# Minibinder mutations against a TlpA family disulfide reductase

A tryptophan in a loop, just ahead of a pair of cysteines, marked the binding site on the target, a TlpA family protein disulfide reductase from Acidobacteriaceae. All structures and binding outcomes below were computed by structure prediction rather than measured.

Target sequence: MAGIILACVVAVTTHAQSHASEKPQTDTSADLLGKPAPSFVVLTLDGRQVSLADYKGKALIVNFWATWCGNCKLEMPWLAQLREQYVSQGFEVVGIVTDGATEQKVRQIADKYGVKYPVLRCNHKTAQAYGGLPYLPESFYIDKTGKVVLEAADASSKEEVEANIRKLLGLGAK

Starting 74-residue binder: ETERERLLFLFEHGMFYLGMDALDAEAFARLYGISLSTARRYKRGQKFTPEELEEIERRAEETREKLRRLAAQQ

Backbone model:
């Protein structure tokens, strides 16, 4: 394992350095705040194409996660429950999984944590457009006009996520 | 876009996290062409349990094997 990882890291260095050196990943998430959400074109777990444009007019959370990520899994039930609560008001969540786990593994984890919103596979172009994803989980809150209004690393509570969703939807404090 | 390109990304992103954990900040910064202060911030901002590291390694090996099988086909 260790020898394989080291050899693979060396093999990837040229490619990774090219991407990393072009745009240093400082607080790159902040560079998106207040701007049109970067477009994406990604695939569902079963290979169907989905784009940001498919959610035009909806308030949207784009949640980047990975099957190994414990903090990601803590948020998933909150996102799933809140999506059910607010979907009728033009709200949606998409989960973009960033590791190479099998479709079966991804579905197993999503099911375990109650995820019923779309789960999509990440790609290089999408990851770069959203700041390189140096942290997981990372969520981007996109209002109905397509503007990024919040970039969240991990949330402290379901109540915090709900407050952010209500703000995104133009609803008052509960 | 292609299956190979997607698998390469998924593999490289896993290796990025493994490198973040395994390398000190200076080596990590050199490997990815980022500043030392950025590398330190990344390492502080992303914590890993031993179980998470094992999963990341397992996923990376699975992805590498898919890449090898794809290469053997065409």
């Amino acid at each position: 394992m260790a020898g394989i990882i080291l050899a693979c890291v060396v093999a990837v260095t040229t490619h990774a350095q090219s991407h990393a050196s072009e745009k240093p990943q400082t607080d790159t998430s902040a560079d998106l705040l207040g701007k049109p959400a970067p477009s994406f074109v990604v695939l569902t777990l079963d290979g169907r194409q989905v784009s940001l444009a498919d959610y035009k007019g909806k308030a949207l959370i784009v949640n980047f996660w990975a099957t190994w990520c414990g903090n990601c899994k803590l948020e998933m039930p909150w996102l799933a429950q809140l999506r059910e609560q607010y979907v009728s008001q033009g709200f949606e969540v998409v989960g973009i999984v960033t590791d190479g786990a099998t479709e079966q593994k991804v579905r197993q984890i999503a099911d375990k944590y109650g995820v019923k919103y779309p789960v999509l596979r990440c790609n290089h172009k999408t990851a770069q457009a959203y700041g390189g994803l140096p942290y997981l989980p990372e969520s981007f809150y996109i209002d109905k006009t397509g503007k990024v209004v919040l970039e969240a690393a991990d949330a402290s509570s379901k109540e915090e996520v709900e407050a952010n969703i209500r703000k995104l939807l133009g609803l008052g404090a509960k | 876009e292609t299956e190979r390109e997607r698998l390469l990304f998924l593999f490289e992103h896993g290796m990025f996290y493994l490198g973040m954990d395994a390398l000190d900040a200076e080596a990590f910064a050199r490997l990815y062409g980022i500043s030392l202060s950025t590398a330190r911030r990344y390492k502080r901002g992303q914590k890993f349990t031993p179980e998470e590291l094992e999963e990341i390694e397992r996923r990376a090996e699975e992805t590498r094997e898919k890449l090898r099988r794809l290469a053997a086909q065409q």

In the starting model, binder Y17, F48, E52, E55 and I56 surrounded that tryptophan, target W68. The binder's first helix also touched the target's N-terminal helix and its L133–L136 loop. Each mutant was compared with the parent sequence, the best binder up to that point.

## 1. L18F, L31R and E52D

With L18F, L31R and E52D, the binder was predicted to grip the target far worse, and no reliable pose emerged. Binder L18 had touched target I5, L31 had rested against target V9 and T13, and E52 had lain against target W68 while hydrogen-bonding to the G70 backbone. Arginine may have suited its largely nonpolar neighbors poorly, or the shorter aspartate may have fallen short of G70.

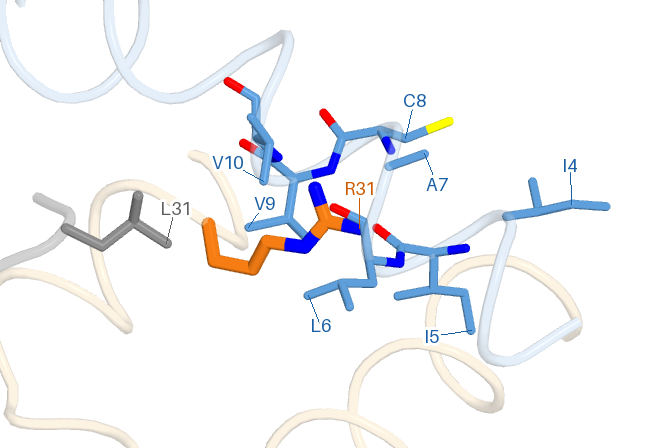
L31R overlaid on the parent pose near target I5, C8 and V9, with the old side chain gray, the new one orange and target residues blue. Throughout, dashed lines are the polar contacts of just the one model drawn; the description keeps to bonds found in a majority of the models.

## 2. F9L and L31Q

As a result of F9L and L31Q, predicted affinity fell sharply, leaving the pose uncertain. The ring of binder F9 had covered target C122, N123, H124 and A127. Leucine offered a smaller surface there, while glutamine at binder position 31 brought a polar group toward target V9. Either could have been responsible.

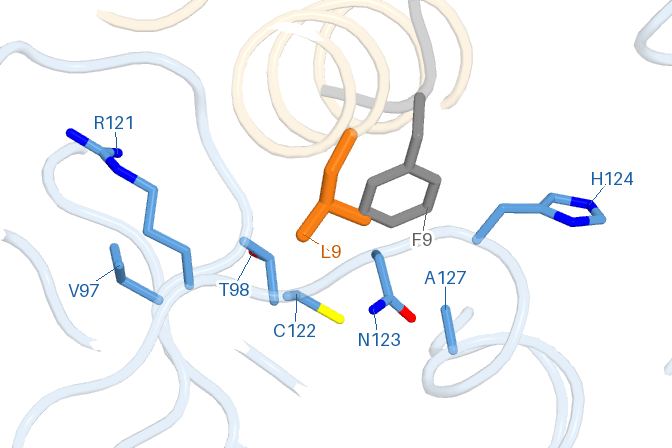
F9L overlaid on the parent pose near target C122, N123, H124 and A127.

## 3. F11S, E12Y and K66L

F11S, E12Y and K66L amounted to a large loss for predicted binding, and the binder could not be placed reliably. Binder F11 and E12 had both contacted target V12, with E12 also hydrogen-bonding to target H15. Removing a nonpolar ring and a carboxylate there seemed a likelier cause than changing binder K66, which had only grazed target G100.

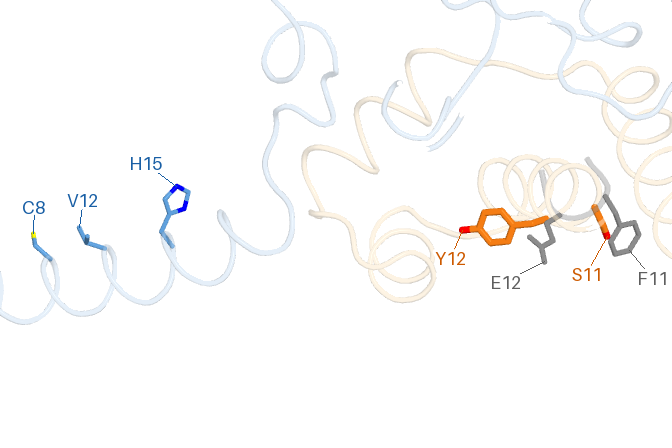
E12Y and F11S near target C8, V12 and H15.

## 4. E12R, H13Y and Q46E

With E12R, H13Y and Q46E, the modelled grip was much weaker and the pose unresolved. All three binder positions had made hydrogen bonds to the target: E12 to H15, H13 to the L133 backbone, and Q46 to the L136 backbone. The charge reversal, larger ring and loss of an amide donor could each have disturbed these bonds.

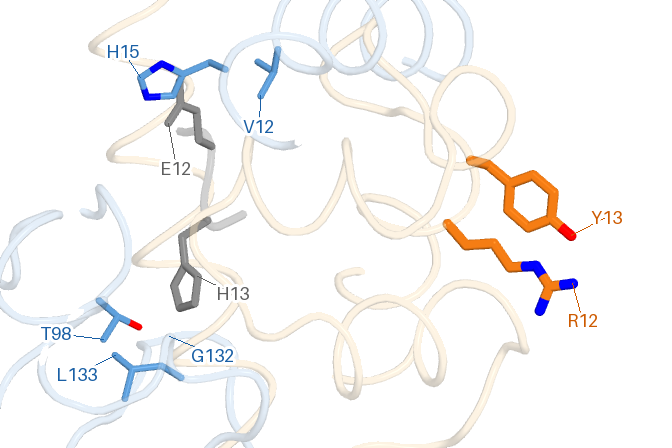
H13Y and E12R overlaid on the parent pose near target V12, H15 and L133.

## 5. F16Y and E52N

Following F16Y and E52N, computed affinity decreased steeply, without a dependable pose. Binder F16 had leaned against target P134, where an added hydroxyl may have lacked room or a partner. Asparagine, like aspartate earlier, shortened binder position 52 and may have compromised its contacts with target W68 and G70.

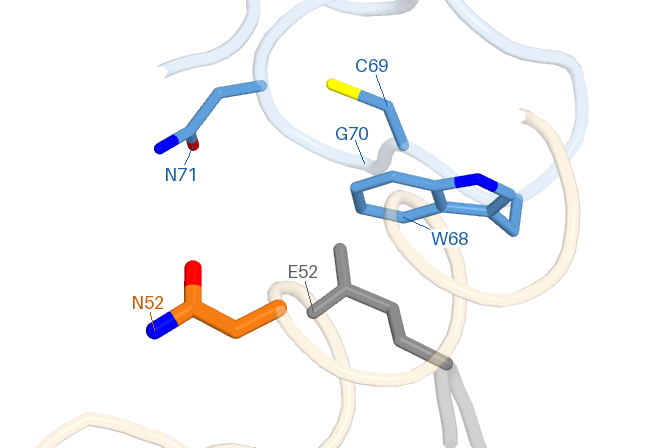
E52N overlaid on the parent pose near target W68, C69 and G70.

## 6. H13F and E57Y

H13F and E57Y were a gain for predicted binding, and this mutant became the parent sequence. Binder F13 gave up the histidine's hydrogen bond to the target L133 backbone but lay against both L133 and T98. Binder Y57 contacted target A7, whereas the glutamate had touched I5.

The pose shifted along the target's N-terminal helix: binder F11 moved from target V12 to H15, M15 left target C8 and V9 for A11, and L18 reached target C8. Nonpolar rings plausibly suited these surfaces better than the polar side chains had, although neither mutation was tested alone.

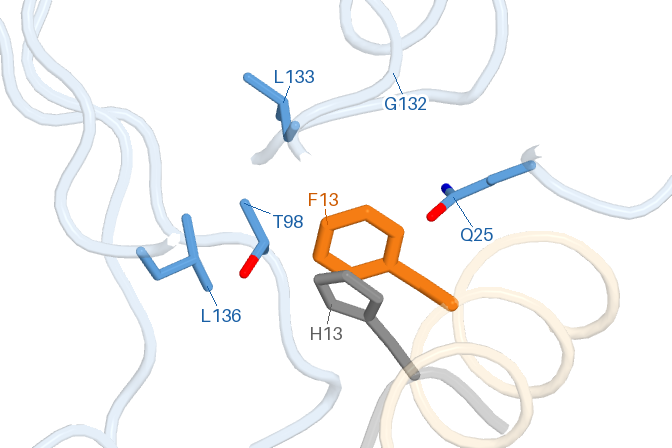
H13F near target T98, G132 and L133.

## 7. Y42H and E52W

With Y42H and E52W, the binder was expected to hold the target far less well, and no trustworthy pose was found. Binder Y42 had rested against target P134, and histidine offered a smaller, more polar ring. Tryptophan at binder position 52 removed the carboxylate near target G70 and may have crowded target W68.

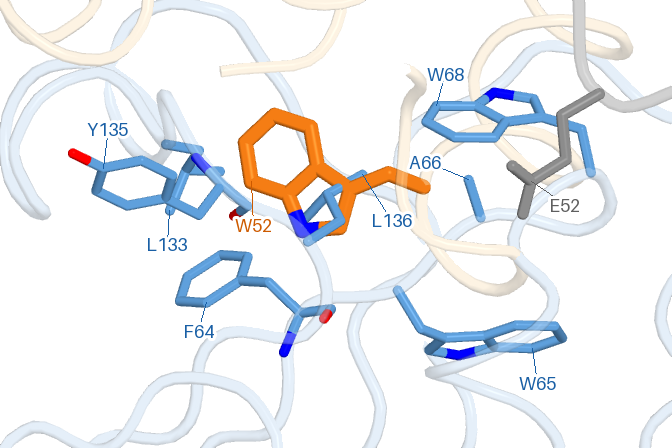
E52W overlaid on the parent pose near target W65, W68 and L136.

## 8. L18M, I34W and E52Q

As a result of L18M, I34W and E52Q, predicted affinity dropped heavily and the pose became indeterminate. Binder L18 had contacted target C8, while I34 had only brushed target T26. Glutamine preserved the length of binder E52, so shortening could not explain every loss involving that position. Its charge may have mattered, or the accompanying mutations may have been responsible.

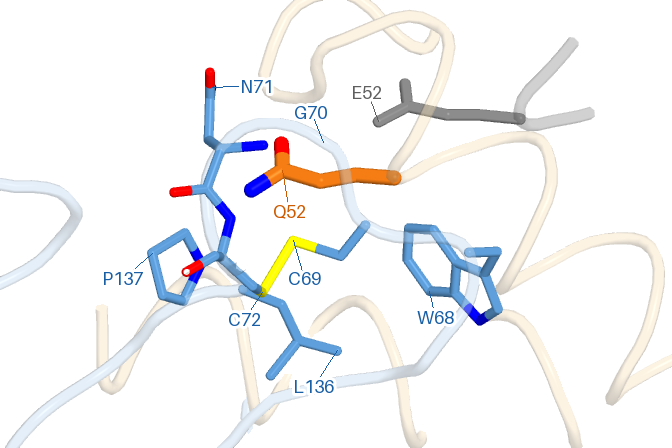
E52Q overlaid on the parent pose near target W68, G70 and N71.

## 9. F9D, F48Y and P50V

F9D, F48Y and P50V represented a major loss for modelled binding, with no credible placement of the binder. Aspartate put a small, charged group where binder F9 had covered target C122–H124 and A127, probably a poor substitute for a ring. Binder F48 had contacted target W68 and P50 had touched target M1, so those mutations may also have contributed.

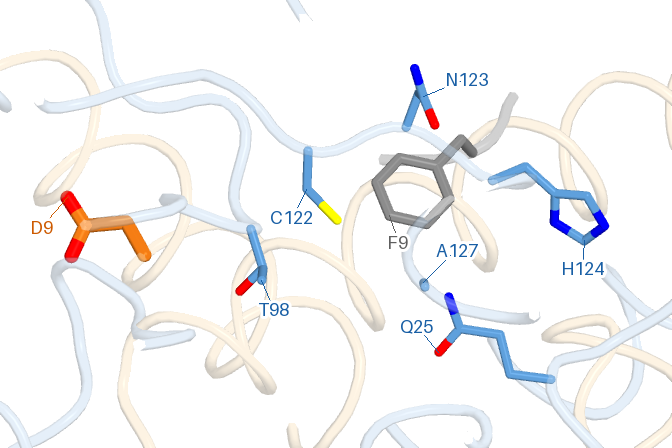
F9D overlaid on the parent pose near target C122, N123, H124 and A127.

## 10. L23M and Y42G

With L23M and Y42G, the predicted grip was far poorer and the pose unreliable. Binder L23 had made only marginal contact with target V9 and V12. Glycine at binder position 42 seemed the likelier cause, because it removed the ring against target P134 and tends to destabilize helices.

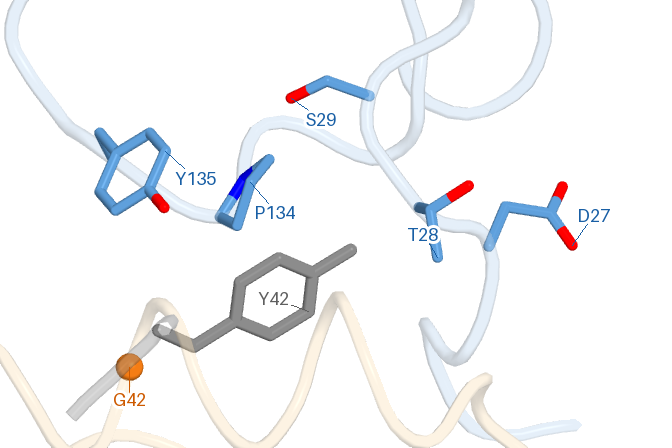
Y42G overlaid on the parent pose near target D27, P134 and Y135.

## 11. E12L and I56W

After E12L and I56W, computed affinity decreased greatly, and the model settled on no clear pose. Binder E12 had lain beside target H15 and E22, polar neighbors to which leucine could not hydrogen-bond. Binder I56 had fitted against target W68, where a much larger side chain may have clashed.

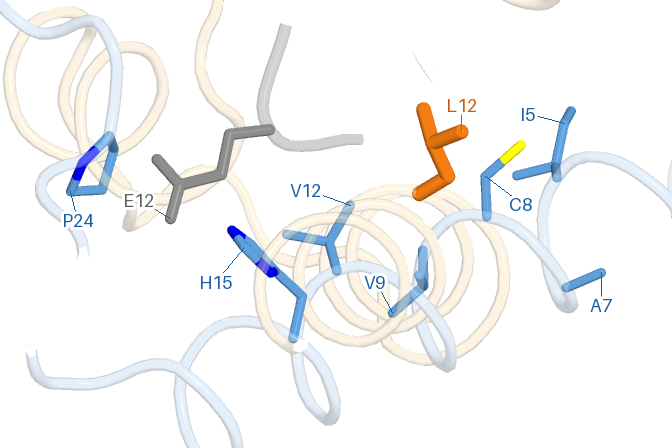
E12L overlaid on the parent pose near target V12, H15 and P24.

## 12. F11S, M15Y and Y42Q

F11S, M15Y and Y42Q proved a large loss for predicted binding, leaving the binder's position in doubt. Binder F11 had touched target H15, and M15 had spanned target A11, V12 and H15. A small serine and a rigid tyrosine may have fitted that helix poorly, while glutamine removed the binder's position 42 ring from target P134.

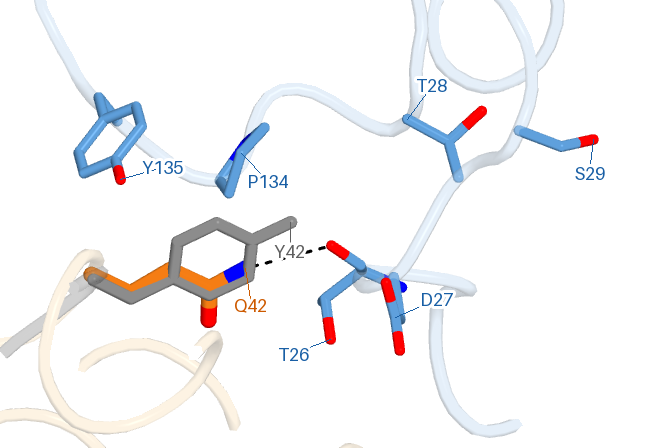
Y42Q near target T26, D27, P134 and Y135.

## 13. E1M, G45R and R59Q

With E1M, G45R and R59Q, the binder was predicted to grip the target better, and this mutant became the parent sequence. Binder M1 made fuller contact with target N123 than the glutamate had. Binder R45 lay against target Y135 and hydrogen-bonded to it, where glycine had hardly reached.

Binder Q59 exchanged the arginine's contact with target A101 for contact with D99 and hydrogen bonds to D99 and the G100 backbone. Its amide, both a donor and an acceptor, appeared well suited to this polar loop. Binder Y57 also gained contact with target C8. No single mutation could be credited.

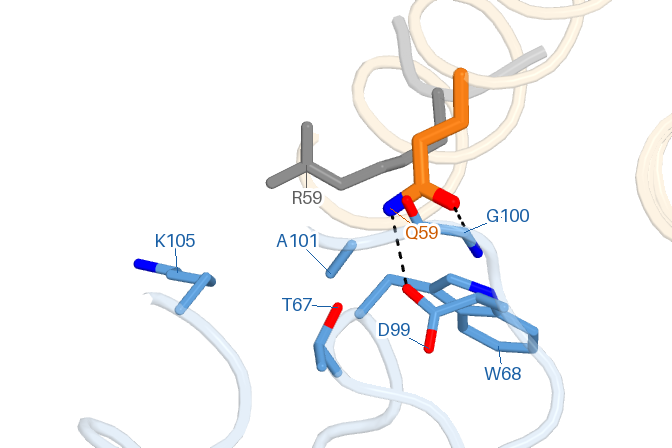
R59Q near target D99, G100 and A101.

## 14. F9I and F13H

As a result of F9I and F13H, predicted affinity decreased substantially. Binder I9 retained contact with target H124 but lost C122, N123 and A127. Binder H13 lost the phenylalanine's contact with target L133 and only skimmed T98. Elsewhere, binder L23 left target V12, and Q59 lost its hydrogen bond to the target G100 backbone. The reduced coverage suggested that at least one of the phenyl rings was important.

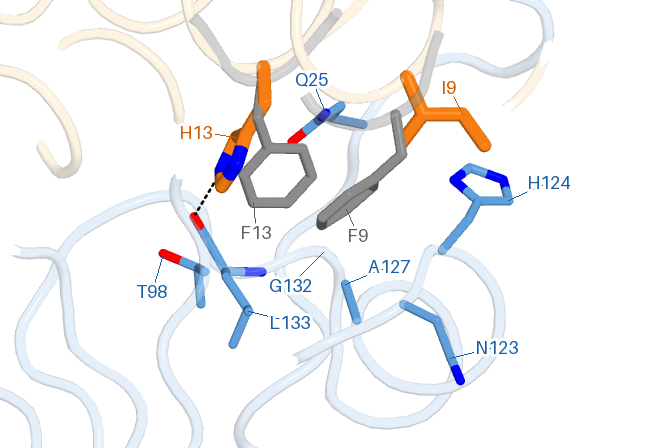
F9I and F13H near target T98, H124, A127 and L133.

## 15. L10H and R45I

L10H and R45I made little difference to predicted binding, and the parent sequence was retained. Binder H10 contacted target D99 and G100 as leucine had, and I45 stayed against target Y135 without the hydrogen bond. Binder E12, Y32 and Y42 gained contacts with target H15, K23 and T26, respectively.

Binder L23 and Q59 lost the same interactions as in the previous mutant. Those interactions and the R45 hydrogen bond therefore appeared dispensable, although the new contacts may have compensated.

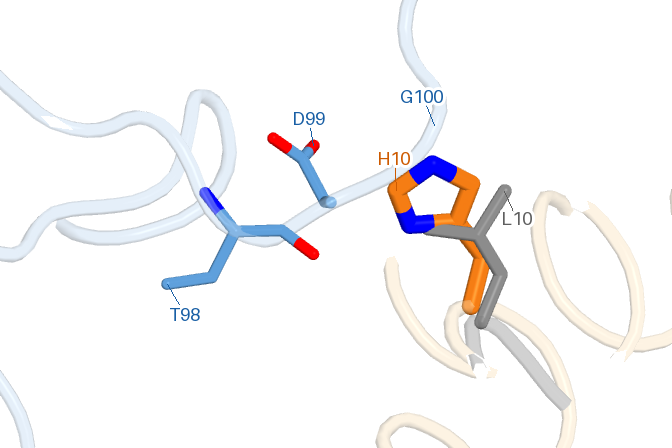
L10H near target T98, D99 and G100.

## What the predictions favored

The best design carried E1M, H13F, G45R, E57Y and R59Q. It was predicted to bind far better than the starting binder, with a confidently modelled interface.

Final sequence: MTERERLLFLFEFGMFYLGMDALDAEAFARLYGISLSTARRYKRRQKFTPEELEEIYRQAEETREKLRRLAAQQ

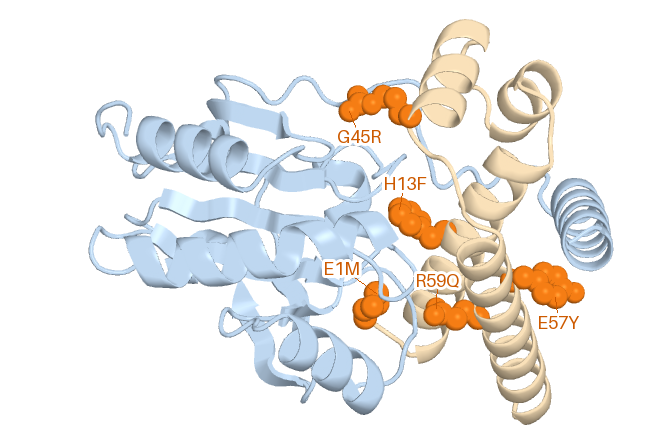
The final complex, with the target pale blue, the binder pale orange and side chains differing from the start as orange spheres.

The predictions favored aromatic binder residues across the site: F9 over target C122–H124 and A127, F13 against L133, F16 and Y42 against P134, and Y57 along I4, A7, C8 and A11. Target W68 remained enclosed by binder Y17, F48, E52, E55 and I56, while nonpolar binder M15 and L18 met the target's N-terminal helix.

Polar side chains were favored where they had hydrogen-bonding partners: binder E12 with target H15, Q46 with the L136 backbone, E52 with the G70 backbone, and Q59 with D99. Binder positions 10 and 45 appeared more tolerant.

Because mutations were always combined, individual preferences remained inferences. On that basis, the predictions argued against shrinking binder F9 or Y42, replacing E12, E52 or L31, and adding bulk beside target W68.